Minibinder variants against a Marinilactibacillus FeS cluster biogenesis protein

A site built largely from loops poses a chemical problem: its exposed polar groups are already satisfied by water, and a binder has to make up for the water it displaces. The target here, an FeS cluster biogenesis domain-containing protein from Marinilactibacillus, presented such a surface. All structures and effects on binding described below were computed, and none was measured.

Target sequence: MELGMTPRAQKRITNILENHSGKIELYYNENFQGSYACSIKGVFELRISNKISESLNALESPLGTVYIDPAKAEHLDDDPFIDYQEKMNTLQLKGRSGMMVDNLRVVNSLSKSL

Starting minibinder, 73 residues: SEKELERERRRQVRELVERITEYLKEKARKGEITKEKAKEPVQVRLYQYQQVSPEEKEKLFNYIYGKVLEVLN

Predicted complex (target, then binder):
């Protein structure tokens, strides 16, 4: 199972990660706050941390393994990939249905010593 | 201009709706979406798209969900 990334998305994510010391999860955030709370099931985001639950599945990507909760993987399109919109400075999650997430957030909880 | 930005937004929304509809109809034809769980795949995809207003999302949800149900019935 694979998660694609365009070259510009790879570059942007690599810059965010710098040391590549963390684990990357494609996380389905069901606790999203805002005007959409009553009508939204959740939203995918990238989460970077030191810990990954044993229950997560692996997605292979150009930047290595990305983890996903198998119970939420059904919300992901076939042939999923991450792109980067330079003009808006936003990552995007795309797939067979087109644009899935037009502003893919990165939540980085890693301590960086650079 | 505002007129050109709104025209482009409407075009992108139409493309989004078409792609979601055809993708989910195809999954329904393959038996990957059940009638009992047909709402969630539409909701997840439509409501993650920030350029569609809440009012538009409800109308477009009903349209897409209706199209998926046609395959499932």

Each candidate was made by substitution in the working design, meaning the best binder so far, and was compared with it. Substitutions were carried forward only where stated.

The first candidate combined L16V in the binder's first helix with Y49M in a loop. The starting design had no reliable placement on the target, so neither old residue had assignable contacts. The pair came out behind in the prediction. Its placement was equally unresolved, leaving no structural explanation.

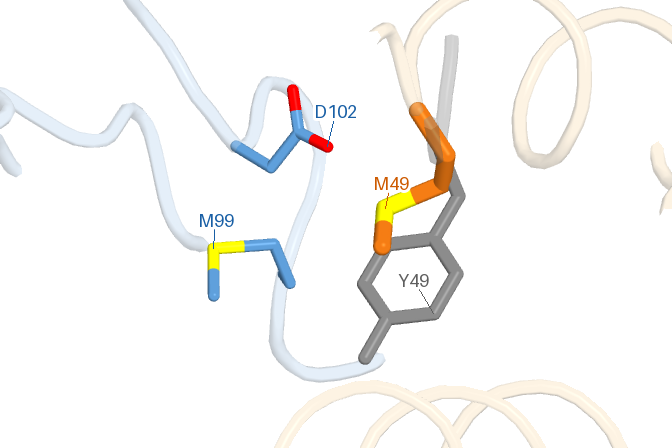
Y49M near target Met99 and Asp102, with the old side chain in gray, the new one in orange and target residues in blue. Only one of the repeated predictions is pictured each time, with dashes for its possible hydrogen bonds; the text follows the consensus of the predictions, so the two can differ.

The next candidate put L16M and Y49Q at the same positions, whose original contacts were unknown. It scored far above the start and became the working design. Binder Met16 now lay against target Met99, while binder Gln49 hydrogen-bonded to the target backbone at Met99, Met100 and Asp102 and rested on Asp102. Nonpolar packing and an amide suited to exposed backbone probably helped seat the binder, though their contributions could not be separated.

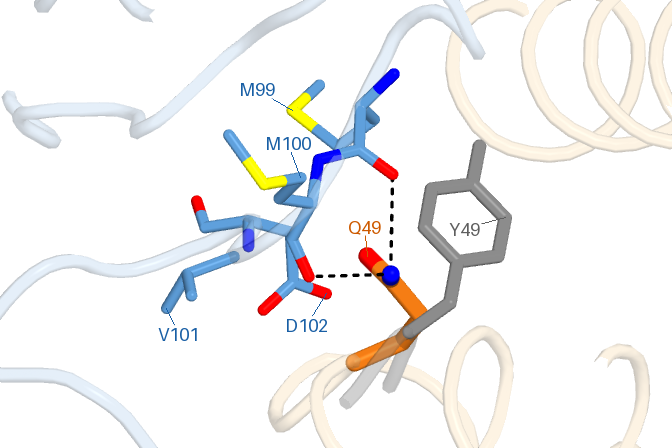
Y49Q beside target Met99, Met100, Val101 and Asp102.

Q12M replaced a first-helix glutamine that hydrogen-bonded to target Gln92 and leaned on target Met99. The calculation strongly disfavored it. The methionine found no lasting partner, the binder shifted, and binder Glu8 lost its contacts with target Gln85, Lys87 and Met88. Methionine has similar reach but no amide, which suggested that polar bonding held this end of the helix in place.

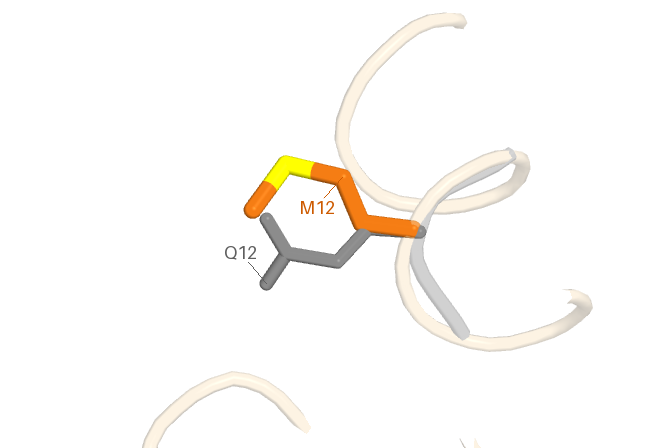
Q12M with the old binder laid onto the new pose, and no target residue near enough to draw.

R19Q and I20T were tried together, farther along that helix. Binder Arg19 had rested on target Gly98, and binder Ile20 had grazed target Ser97 and Met99. The modelled interface deteriorated. The glutamine still met target Gly98, but the threonine brushed only Ser97. Binder Arg45 gained contacts with target Met99 and Met100, while binder Gln49 lost its bond to the backbone of target Asp102. Either the lost charge or the reduced nonpolar surface could have been responsible.

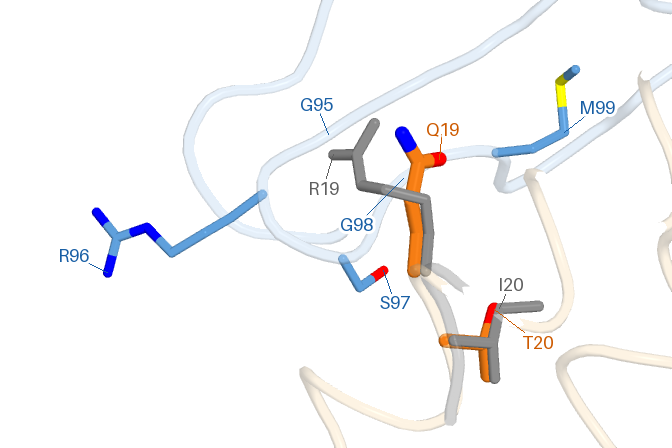
R19Q and I20T beside the target loop from Gly95 to Met99.

Another first-helix pair was E8D with R19M. Binder Glu8 had hydrogen-bonded to target Gln85 and lain against Lys87 and Met88, while the binder's arginine had covered target Gly98. This candidate scored below the working design. The methionine packed against target Ser97 and Gly98, but the aspartate made no stable contact. Binder Tyr23 and Lys27 engaged target Asp78, as binder Gln12, Met16 and Arg45 lost contacts. Aspartate may have been too short for the old partners, although its effect was not isolated.

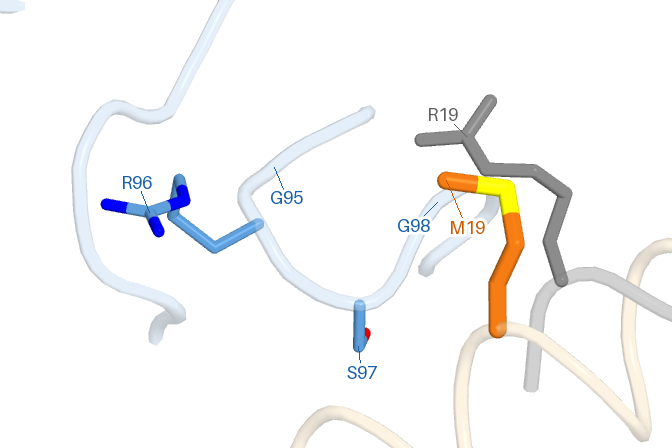
R19M with target Gly95, Arg96, Ser97 and Gly98.

Q12W returned to the binder glutamine that touched target Gln92 and Met99. It came out far behind in the prediction. The binder could no longer be placed with confidence. As with methionine, the missing amide was a plausible cause, perhaps compounded by the bulk of the indole ring.

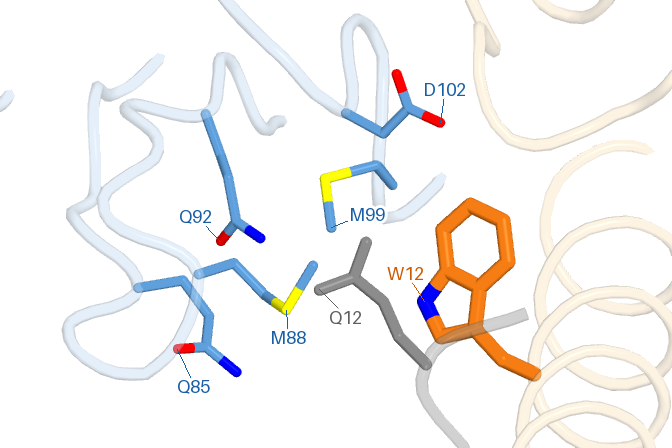
Q12W among target Gln85, Met88, Gln92, Met99 and Asp102.

R19Y was paired with V44L in the second helix, changing the arginine over target Gly98 and a valine that only skimmed target Ile40. The two designs scored about level, and the substitutions were not kept. The tyrosine preserved the Gly98 contact, and the leucine lightly touched target Tyr28, Ile40, Gly42 and His75. Its extra reach apparently produced no firm packing, and gains elsewhere came with losses.

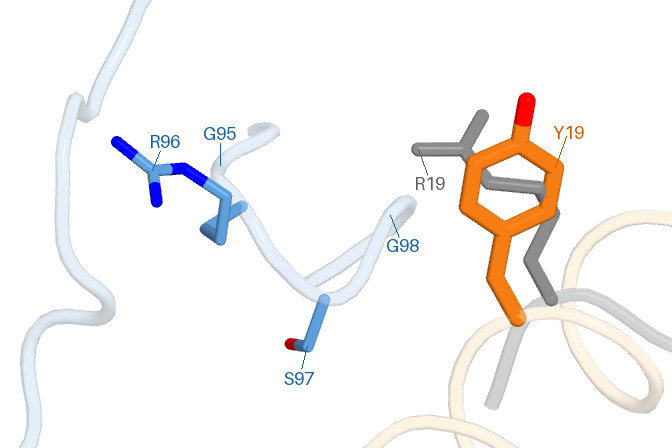
R19Y next to the target stretch from Gly95 to Gly98.

Q43K altered a second-helix glutamine that sat against target Ala37. It was disfavored by the calculation. The lysine scarcely reached target Ser39. On the other helix, binder Tyr23 and Lys27 gained contacts around target Asp78, but binder Glu8 let go of target Gln85, Lys87 and Met88. The local contacts did not explain this distant rearrangement.

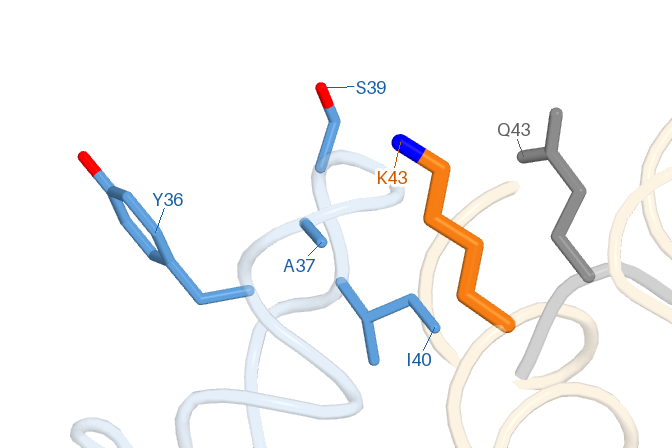
Q43K near target Tyr36, Ala37, Ser39 and Ile40.

E8M and Q48S changed both helices at once. Binder Glu8 had contacted target Gln85, Lys87 and Met88, and binder Gln48 had packed against target Val43 and Val101. The prediction put this candidate behind. The methionine had no persistent partner, and the serine kept only Val101. Binder Gln12, Met16 and Arg45 lost the same contacts as in the candidate containing E8D. That hinted at an anchoring role for glutamate, though serine's short reach may also have mattered.

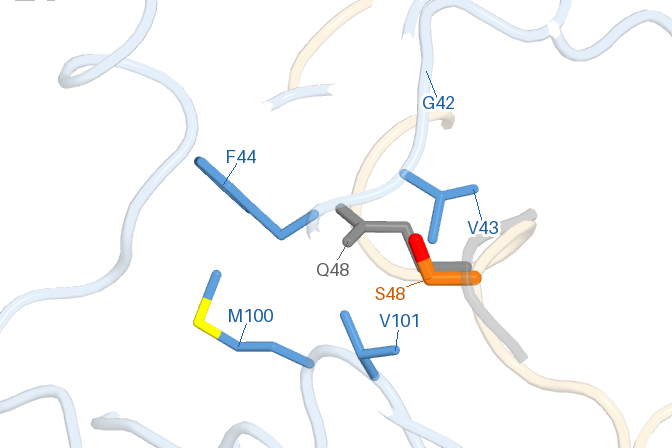
Q48S with target Gly42, Val43, Phe44, Met100 and Val101.

P41K replaced a second-helix proline that had no consistent contact with the target. The modelled interface improved greatly, and this became the working design. The lysine itself only brushed target Glu74. Elsewhere, binder Arg19 bonded to the backbone of target Arg96, binder Ile20 settled on target Ser97, and binder Tyr23 bonded to target Asp78. Some contacts were lost, including those of binder Gln49 with target Asp102. Proline lacks the backbone NH used in helical hydrogen bonding, so its removal may have let the helices sit better, with any attraction to Glu74 perhaps secondary.

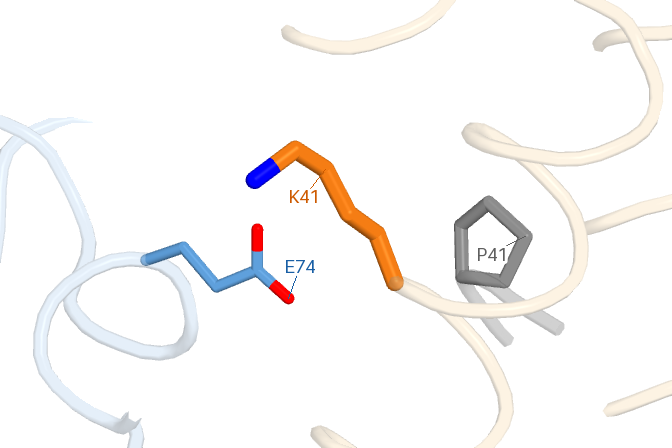
P41K and target Glu74.

Q48R changed a binder glutamine that by now hydrogen-bonded to the backbone of target Gly42 and Phe44 and lay against Met100 and Val101. It scored far below the working design. The arginine kept the Gly42 bond and met target Val43, but gave up the other partners, and several first-helix contacts disappeared. A glutamine amide can both donate and accept hydrogen bonds, and the longer, donor-only arginine probably could not match that fit.

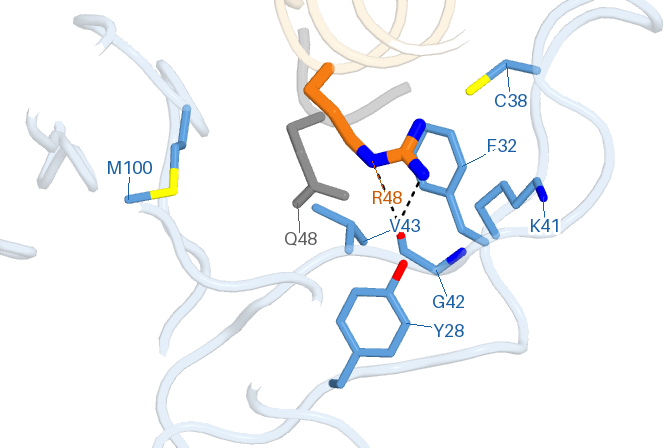
Q48R amid target residues including Tyr28, Lys41, Gly42, Val43 and Met100.

Q49N shortened the adjacent binder loop residue, which had bonded to the backbone of target Met100. The modelled interface deteriorated sharply. The asparagine rested on target Asp102 without making that bond. Binder Gln51 gained a bond to Asp102, but binder Met16 and Ile20 lost their hold on target Met99 and Ser97. Since the amide was retained, the likely cause was the reach lost with a single methylene group.

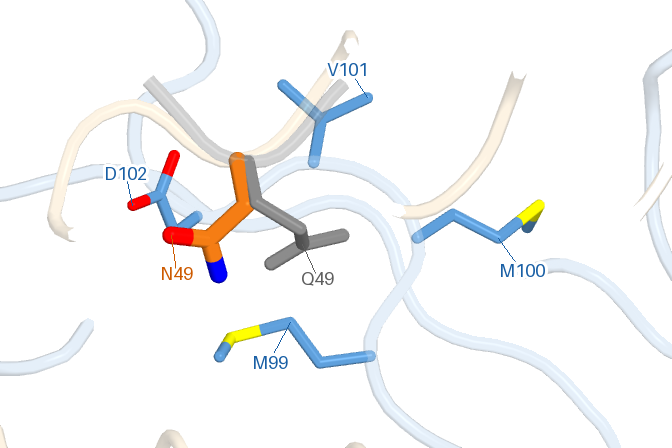
Q49N alongside the target segment from Met99 to Asp102.

I20F enlarged a first-helix residue that packed against target Ser97 and shared a backbone-to-backbone hydrogen bond with it. The calculation favored this candidate, and it became the working design. The phenylalanine kept the backbone bond without the packing, and binder Gln12 and Arg45 stopped packing against target Met99. These contacts did not account for the gain.

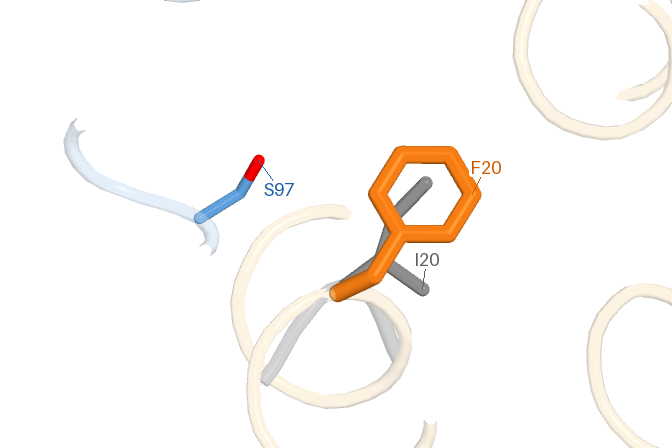
I20F beside target Ser97.

Q43I in the second helix was combined with Q50W in the following loop. Binder Gln43 had by then only grazed target Ile40. Binder Gln50 had lain on target Val43, bonded through its own backbone to target Asp102, and bonded to the backbone of target Asn103. The pair fell far behind in the prediction. The isoleucine held no contact, while the tryptophan bonded to the backbone of target Met99 and leaned on Asp102. The binder moved, breaking first-helix bonds to target Gln92, Ser97 and Asp78. The bulky ring may have forced the shift, but neither substitution was tested alone.

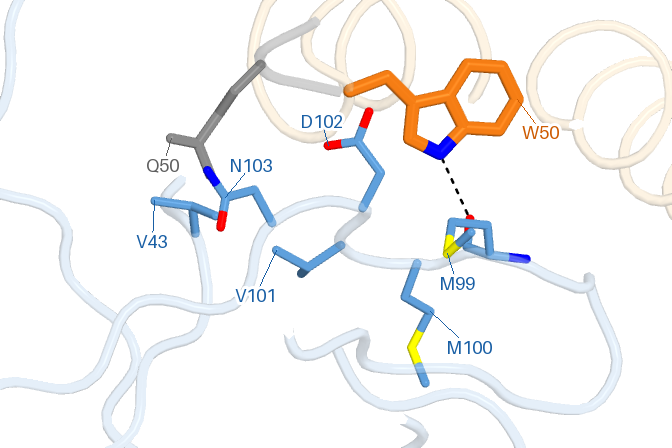
Q50W with target Val43 and the stretch from Met99 to Asn103.

Y23N replaced a first-helix tyrosine that hydrogen-bonded to target Asp77 and Asp78 and rested on Ser97. The prediction was essentially unchanged, and the tyrosine stayed. The asparagine kept only the Ser97 contact, while binder Arg19 and Phe20 also came to pack against that target serine. The aspartate bonds may have added little over solvation by water, or the new packing may have offset their loss.

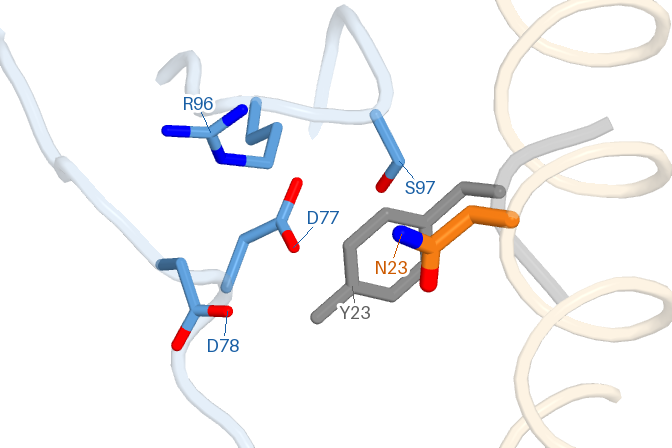
Y23N near target Asp77, Asp78, Arg96 and Ser97.

Q12Y was tried with Q50K. Binder Gln12 had been bonding to target Gln85 and Gln92, and binder Gln50 had contacted target Val43, Asp102 and Asn103. The candidate scored below the working design. The tyrosine kept the Gln85 bond and packed against target Met88 and Met99, but missed Gln92. The lysine retained Val43 and Asp102 but missed Asn103. Either lost hydrogen bond could have outweighed the added packing.

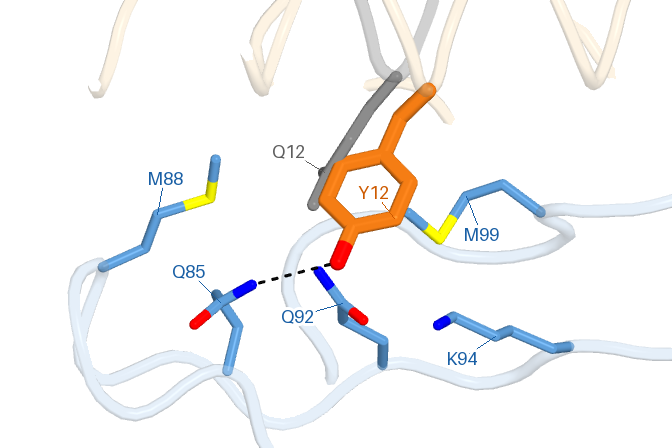
Q12Y among target Gln85, Met88, Gln92, Lys94 and Met99.

The best design overall carried L16M, I20F, P41K and Y49Q. It scored far above the start and had a confidently predicted interface.

Its sequence: SEKELERERRRQVREMVERFTEYLKEKARKGEITKEKAKEKVQVRLYQQQQVSPEEKEKLFNYIYGKVLEVLN

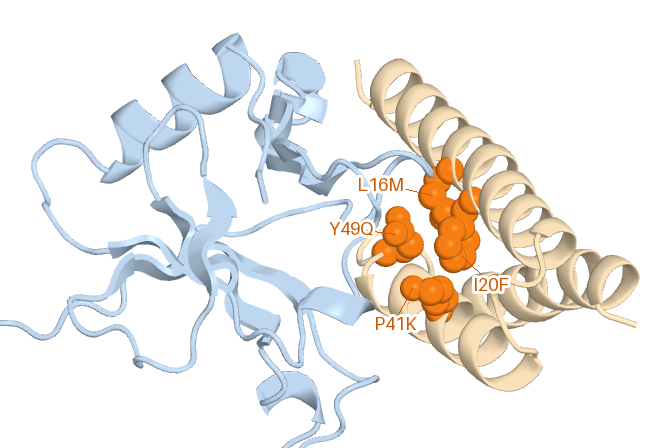
The whole final complex, with the target in pale blue, the binder in pale orange and side chains that differ from the start as orange spheres.

The predictions favored a binder that met the target's exposed backbone with glutamines. Binder Gln48 bonded to target Gly42 and Phe44, binder Gln49 to target Met100, and binder Gln50 to target Asn103, although position 50 was only varied in pairs. On the first helix, binder Gln12 bonded to target Gln85 and Gln92, and every candidate replacing it was disfavored. Around these polar contacts, the calculation favored a design with a flexible nonpolar methionine at binder position 16 against target Met99, phenylalanine at 20, and lysine in place of proline at 41. Glutamate at binder position 8 appeared worth keeping, on paired evidence only, while position 23 tolerated asparagine and positions 19 and 44 together tolerated tyrosine and leucine.

The binder features to avoid, according to the predictions, were methionine or large rings at 12, proline at 41, lysine at 43, arginine at 48, a shorter amide at 49 and possibly a bulky ring at 50. New contacts around target Asp78 did not rescue candidates that lost their hold near target Gln85 and Met88.